A minibinder against a DUF2218 domain-containing protein

The target is a DUF2218 domain-containing protein from Chloroflexota. Its binding site is a mostly helical surface that mixes basic side chains with exposed rings.

The target sequence, possibly one domain of the protein, is: MYSAVSRVKTEKASRYLKALCNHFDRKVQATYDDNHGDVQFGFGTCQMDAAGDVLTLNIQADDAEQLERVKQVVGGHLVRFAPNESLEVDWVEQA

The starting binder has 87 residues: LKIRKDPKMEEARSLEFKVKGKNYLIFGNFWPDKKGIEADLLLFLQDDSGEILETIKEESYIVKNEKEAEKIMLKFAKRQIKELKKQ

This is the structural model for those sequences.
């Protein structure tokens, strides 16, 4: 199991969590509320937590290639949903 | 042009259209605000499978209520269609 975490600073953490989970739910299984989301991509998974001004993204995949795919999908959509915020999505891989 | 209300997220609205063979999606998120509603409007370019390729425009408005938010989302859509046809 490969995993990574990103902590994204934004005053709109809950808004982005809901917007992203709502969007992903169009094609894959996603469950969410104002502060927590869970997305099952098939090639990996993402848990989202909104607390204050931090959106925490936890991702998992079975191998490194799929983990990079999850990073690109989740990080890319967040950036596209927030074009005027210049959000930084930096991933720290977990052991 | 028809605004579709999301079945699972009360704040979420969407509208899809085509111009010159390209698919576009507008997300409207109508967030509660002390002065009414903050309507966040995003225009996306999609590929043939519905995947988001690019964000073309973002606009945000504070309006009095949901009816006004829907009106401004329709105006945004009509304006974007006109601009895209000129390109």
């Amino acid at each position: 199991m490969y995993s990574a975490v990103s902590r994204v600073k934004t005053e709109k953490a809950s808004r982005y969590l809901k917007a992203l989970c709502n969007h992903f739910d169009r094609k894959v299984q996603a469950t969410y509320d104002d502060n927590h989301g869970d997305v099952q991509f098939g090639f990996g998974t993402c848990q989202m937590d909104a607390a204050g001004d931090v959106l925490t993204l936890n991702i998992q995949a079975d191998d490194a290639e799929q983990l990079e795919r999850v990073k690109q999908v989740v990080g890319g959509h967040l950036v596209r949903f927030a074009p005027n915020e210049s959000l930084e999505v930096d991933w720290v891989e977990q052991a | 042009l028809k605004i579709r209300k999301d079945p699972k997220m009360e704040e979420a609205r969407s509208l899809e259209f085509k111009v010159k063979g390209k698919n576009y999606l507008i997300f409207g998120n109508f967030w509660p605000d002390k002065k009414g509603i903050e309507a966040d409007l995003l225009l996306f370019l999609q590929d043939d499978s519905g995947e988001i390729l690019e964000t073309i425009k973002e606009e945000s408005y504070i309006v009095k209520n949901e009816k006004e938010a829907e009106k401004i989302m329709l105006k945004f859509a009509k304006r974007q269609i006109k601009e895209l046809k000129k390109q």

The binder's strands lie against target R15, H23, F81 and P83, while a loop reaches target K18, N22 and D25. All structures and effects on binding here are computed, and none has been tested experimentally. Each step mutates the working design, the best binder so far, which changes only when mutations are said to be kept.

The first step changes M to L at position 9, a loop residue against target K18 and N22, and F to E at position 27, a strand residue against target H23, R26 and F81. The pair renders the binder about as potent as before in prediction. L9 adds target Y32 and E27 hydrogen-bonds to target H23, but binder E11 loses its salt bridge to target K18, so gains and losses may cancel.

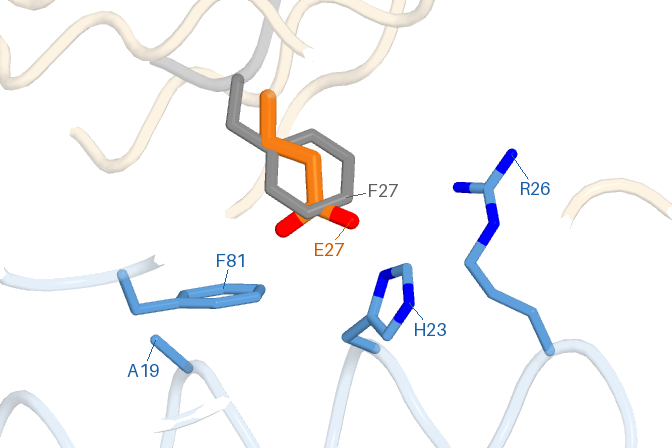
F to E at position 27 near target H23, R26 and F81, with the old side chain gray, the new one orange and target residues blue. Dashes in these pictures mark polar contacts in a single prediction; the text counts only contacts that most of the models share.

Next comes I to Y at position 52, in a loop resting on target H23 and F81. The predicted effect on binding is unfavorable. No reliable pose emerges; tyrosine may be too bulky here.

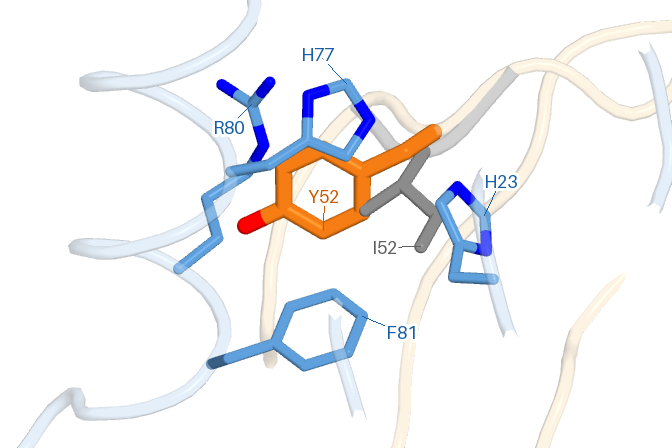
I to Y at position 52, overlaid on the earlier pose, near target H23 and F81.

E to W at position 38 replaces a strand residue salt-bridged to target R15. The mutation greatly weakens predicted binding. The binder cannot be placed with confidence, plausibly because a large neutral ring cannot replace the charge pair.

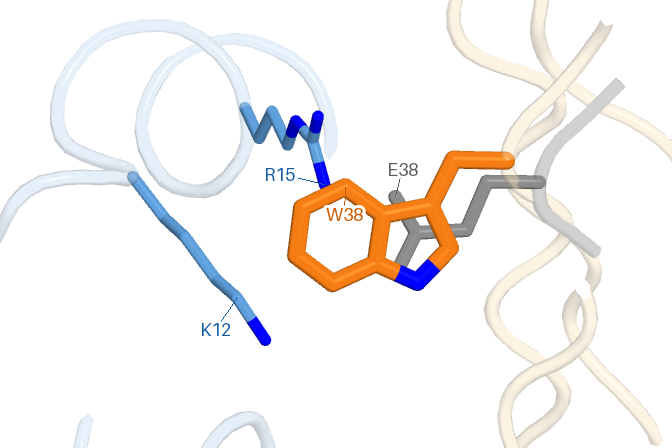
E to W at position 38, near target K12 and R15.

The next step combines F to E at position 27, L to N at position 42 and T to G at position 55, all in strands. F27 lies against target H23, R26 and F81, L42 against target F81 and P83, and T55 against target P83 and the R80 backbone. Interaction is expected to be strongly favored, and all three are kept. E27 hydrogen-bonds to target H23 and forms a salt bridge with target R26, N42 touches target F81, and the G55 backbone bonds to target R80. The new charge pair may help, but no mutation can be credited alone.

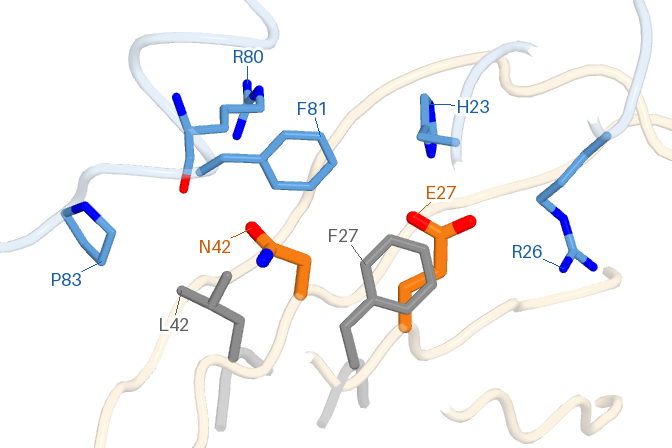
F to E at position 27 and L to N at position 42, near target H23, R26 and F81.

M to G at position 9, N to D at position 42 and E to S at position 58 follow. M9 touches target K18 and N22, N42 touches target F81, and strand residue E58 meets target P83 and pairs with target R80. These render the binder far less potent in prediction. No dependable pose results, though lost packing and a lost salt bridge are plausible causes.

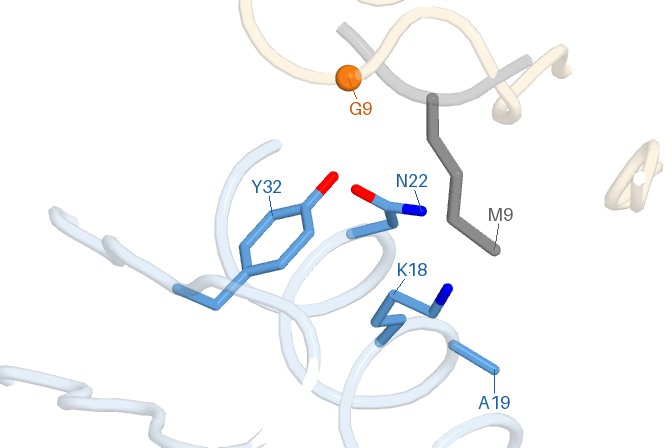
M to G at position 9, near target K18 and N22.

Another step makes E to D at position 27, P to V at position 32 and S to E at position 60, all in strands. E27 engages target H23 and R26, the P32 backbone bonds to target R15, and S60 bonds to target N84. The computed effect is highly unfavorable. The binder shifts, and although E60 pairs with target K12 and R15, V32 has no lasting contact and D27 only grazes target H23 and F81. Aspartate may be too short.

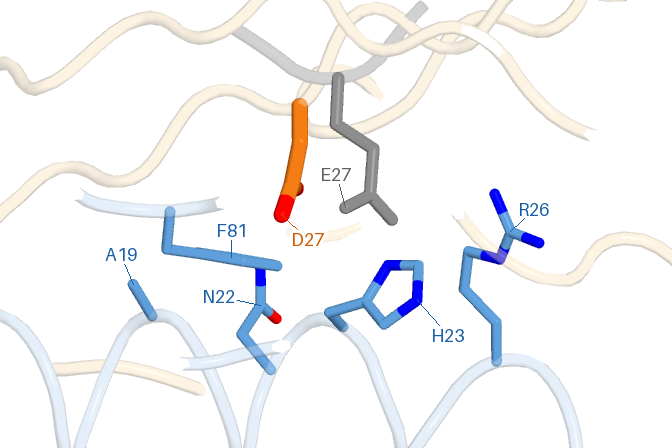
E to D at position 27, near target H23, R26 and F81.

M to F at position 9 alters the residue against target K18 and N22. It sharply weakens modeled binding. F9 reaches target N22, D25 and Y32 in a shifted pose, while binder D6, E11 and W31 let go of target N22, K18 and A19, respectively. The rigid ring may fit only at the expense of other contacts.

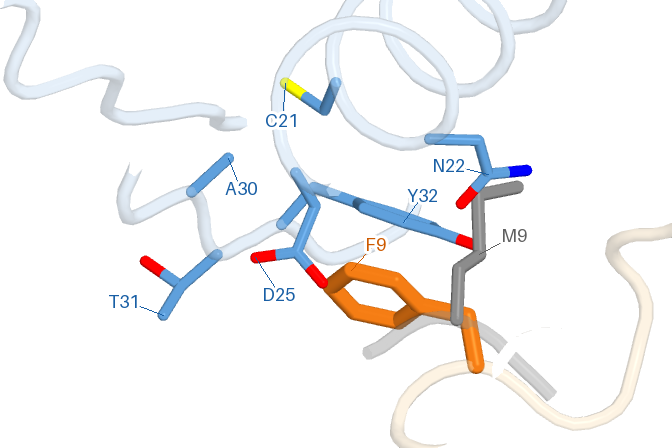
M to F at position 9, with the old binder overlaid on the new pose, near target N22, D25 and Y32.

P to K at position 7, a loop site without a stable contact, accompanies S to A at position 60, which hydrogen-bonds to target N84. Interaction is predicted to be favored, and both are kept. K7 finds no steady partner and A60 only brushes target R15, but the pose shifts, bringing binder M9 onto target D25 and Y32. The benefit may come from this repositioning.

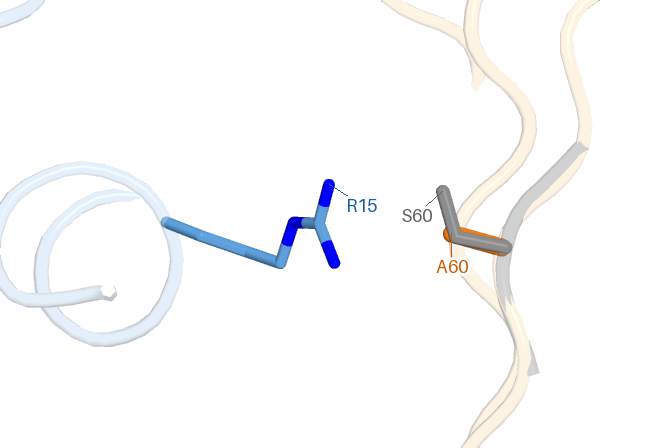
S to A at position 60, with the old binder overlaid on the new pose, near target R15.

Next are S to E at position 14, N to D at position 42 and E to D at position 58. S14 grazes target R26 and N42 grazes target F81 and P83, whereas E58 now pairs with target K12 and R15 and contacts target P83 and N84. The mutations leave the binder far less potent in prediction. With no trustworthy pose, a shortened reach at 58 and a charge beside nonpolar rings at 42 remain only possible reasons.

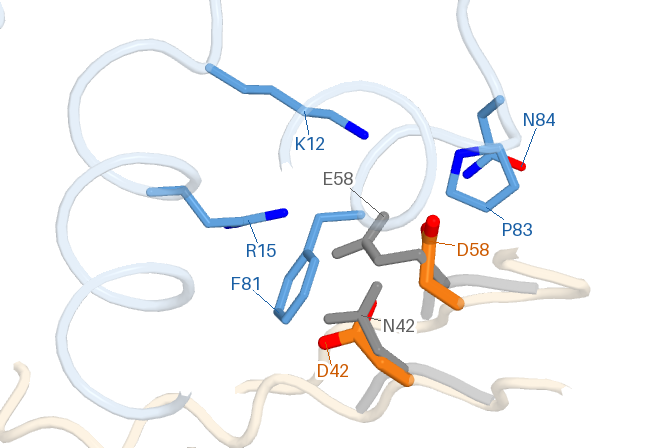
E to D at position 58 and N to D at position 42, overlaid on the earlier pose, near target K12, R15 and F81.

E to A at position 38 and E to H at position 58 replace acids paired with target R15, the latter also with target K12. The modeled effect is strongly unfavorable. A38 hardly reaches target R15, and H58 retains target P83 and N84 without the salt bridges. Binder D40 pairs with target R15 instead, apparently too little to compensate.

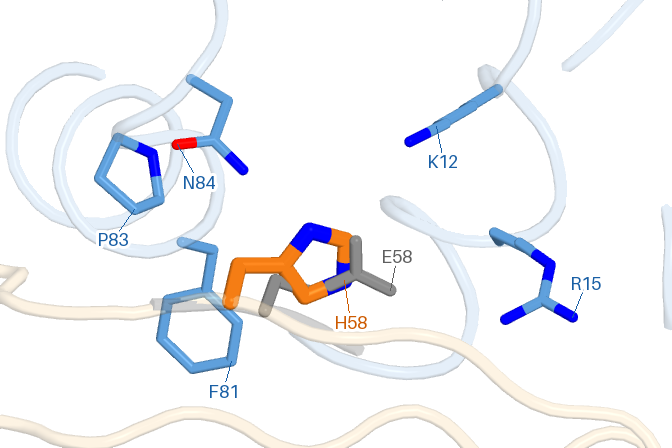
E to H at position 58, near target K12, R15, P83 and N84.

I to T at position 37 changes a strand residue with no persistent target contact. It weakens predicted binding. T37 also stays clear of the target, yet binder E58 loses its salt bridge to target R15 and a hydrogen bond to target N84, suggesting an indirect effect through the fold.

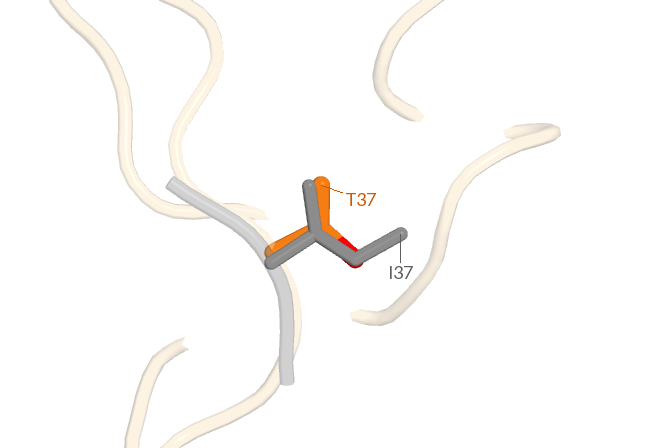
I to T at position 37, with no target residue close enough to show.

The following step makes E to Y at position 11, F to L at position 44 and A to E at position 60. Loop residue E11 contacts target N22 and Y32, strand residue F44 rests on target F81, and A60 skims target R15. Interaction is expected to be disfavored. L44 still meets target F81 and E60 pairs with target K12 and R15, but Y11 disengages and binder K8 loses target D25. The loop's losses may outweigh the new charge pairs.

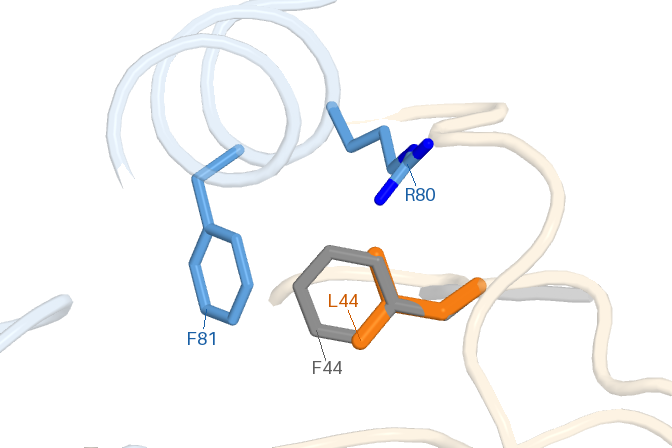
F to L at position 44, near target R80 and F81.

M to A at position 9 and E to A at position 58 trim side chains that meet target N22, D25 and Y32, and target K12, R15, P83 and N84, respectively. They render the modeled binder much less potent. In a shifted pose, A9 holds only target N22 and A58 only target P83, so lost packing and lost charge may both contribute.

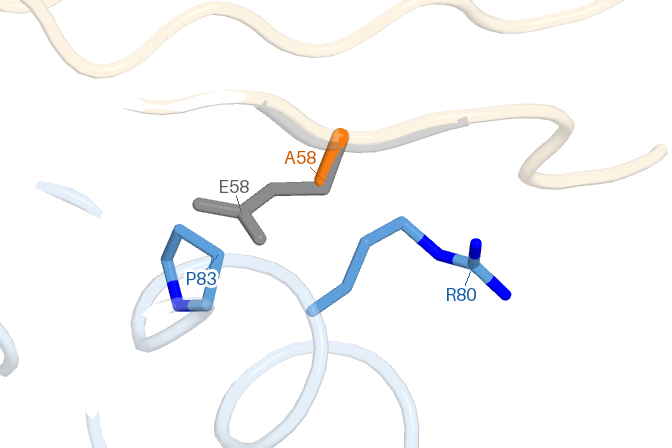
E to A at position 58, with the old binder overlaid on the new pose, near target R80 and P83.

Then come E to D at position 27, F to Y at position 44 and E to F at position 51. E27 engages target H23 and R26, F44 touches target F81, and loop residue E51 pairs with target K27. The predicted effect is very unfavorable. The binder's placement is uncertain, but disrupted salt bridges could be responsible.

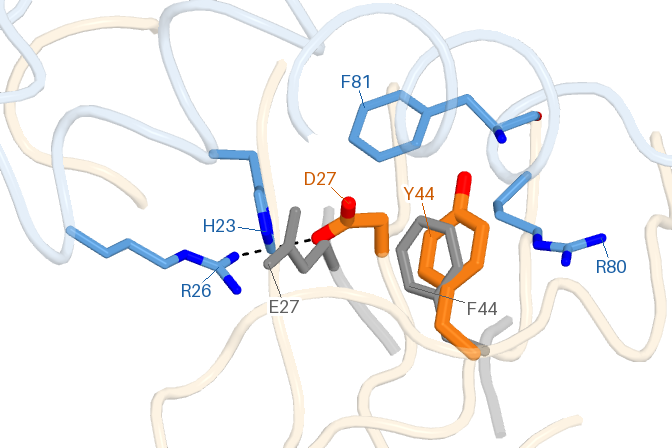
E to D at position 27 and F to Y at position 44, near target H23, R26 and F81.

N to S at position 29 shortens a strand residue that both hydrogen-bonds to target N22 and lies against it. This greatly weakens computed binding. S29 retains the bond without the packing, and binder E11 loses target N22 and Y32, suggesting that a hydrogen bond alone is insufficient here.

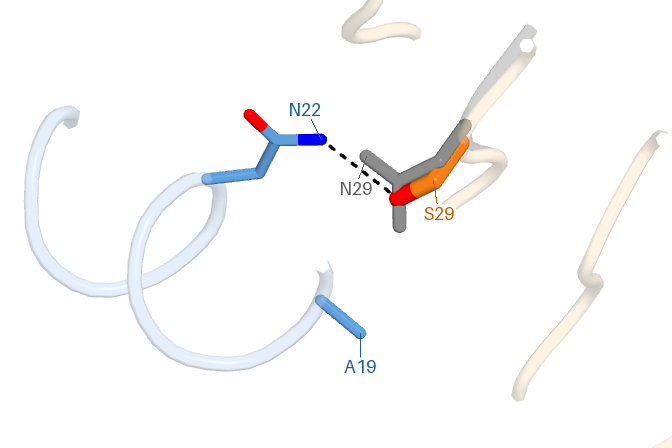
N to S at position 29, near target A19 and N22.

M to L at position 9, against target N22, D25 and Y32, is now paired with I to T at position 37, which lacks a steady contact. Interaction is predicted to be strongly disfavored. The pose shifts, L9 settles on target K18 and N22, and T37 remains unengaged. The loss exceeds that from T37 alone, so leucine probably adds a cost in this design, although the first step's pairing tolerates it.

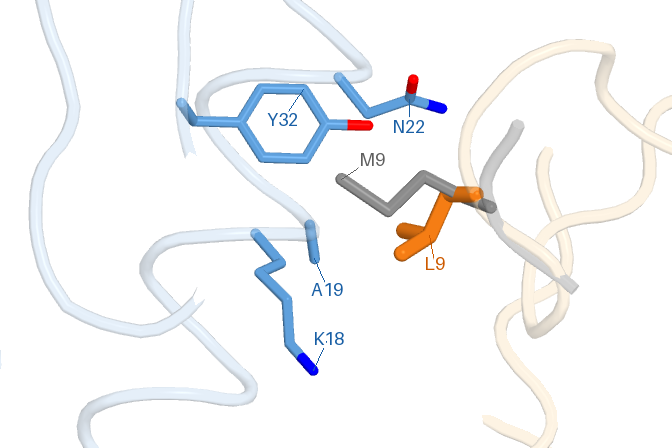
M to L at position 9, with the old binder overlaid on the new pose, near target K18, N22 and Y32.

D to N at position 40 neutralizes a strand residue lying against target R15. It renders the binder more potent in prediction and is kept. N40 maintains that contact, the backbone of binder R13 gains a hydrogen bond to target R26, and binder E58 loses one to target N84. The charge may be dispensable because binder E38 and E58 already pair with target R15, though the contacts do not clearly explain the gain.

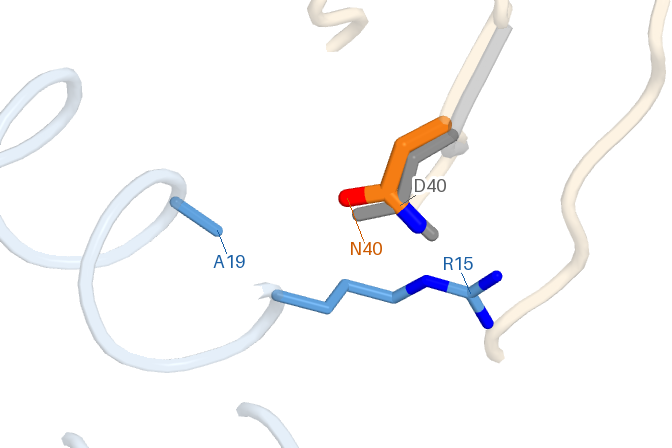
D to N at position 40, near target R15 and A19.

E to R at position 54 reverses the charge of a strand residue that grazes target R80. The predicted effect is essentially null, and the working design stands. R54 makes equally slight contact, probably too little for its charge to matter.

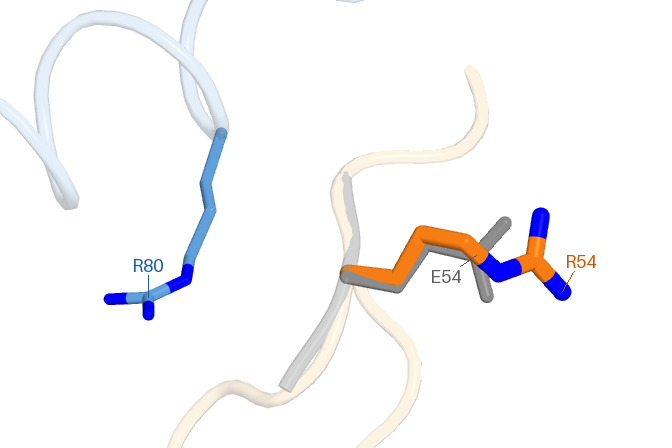
E to R at position 54, near target R80.

The best design carries K7, E27, N40, N42, G55 and A60, and is predicted to bind far better than the start, with a confidently modeled interface. Its sequence is: LKIRKDKKMEEARSLEFKVKGKNYLIEGNFWPDKKGIEANLNLFLQDDSGEILEGIKEEAYIVKNEKEAEKIMLKFAKRQIKELKKQ

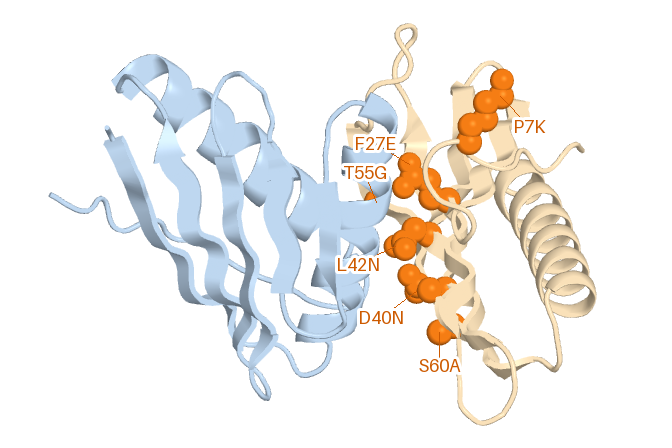
The final complex, with the target pale blue, the binder pale orange and side chains that differ from the start as orange spheres.

The predictions favor glutamates facing the target's basic residues: binder E27 at target H23 and R26, E38 at target R15, E58 at target K12 and R15, and possibly E51 at target K27. They also favor nonpolar F44 and I52 over target F81, flexible M9 against target N22, D25 and Y32, and asparagines at binder positions 29 and 40, beside target N22 and R15. Designs fare worse in prediction when those glutamates are shortened or replaced, though mostly alongside other mutations. The predictions also argue against aromatic rings at binder positions 9, 38 and 52, serine at 29, and threonine at 37, even though that position makes no steady contact with the target.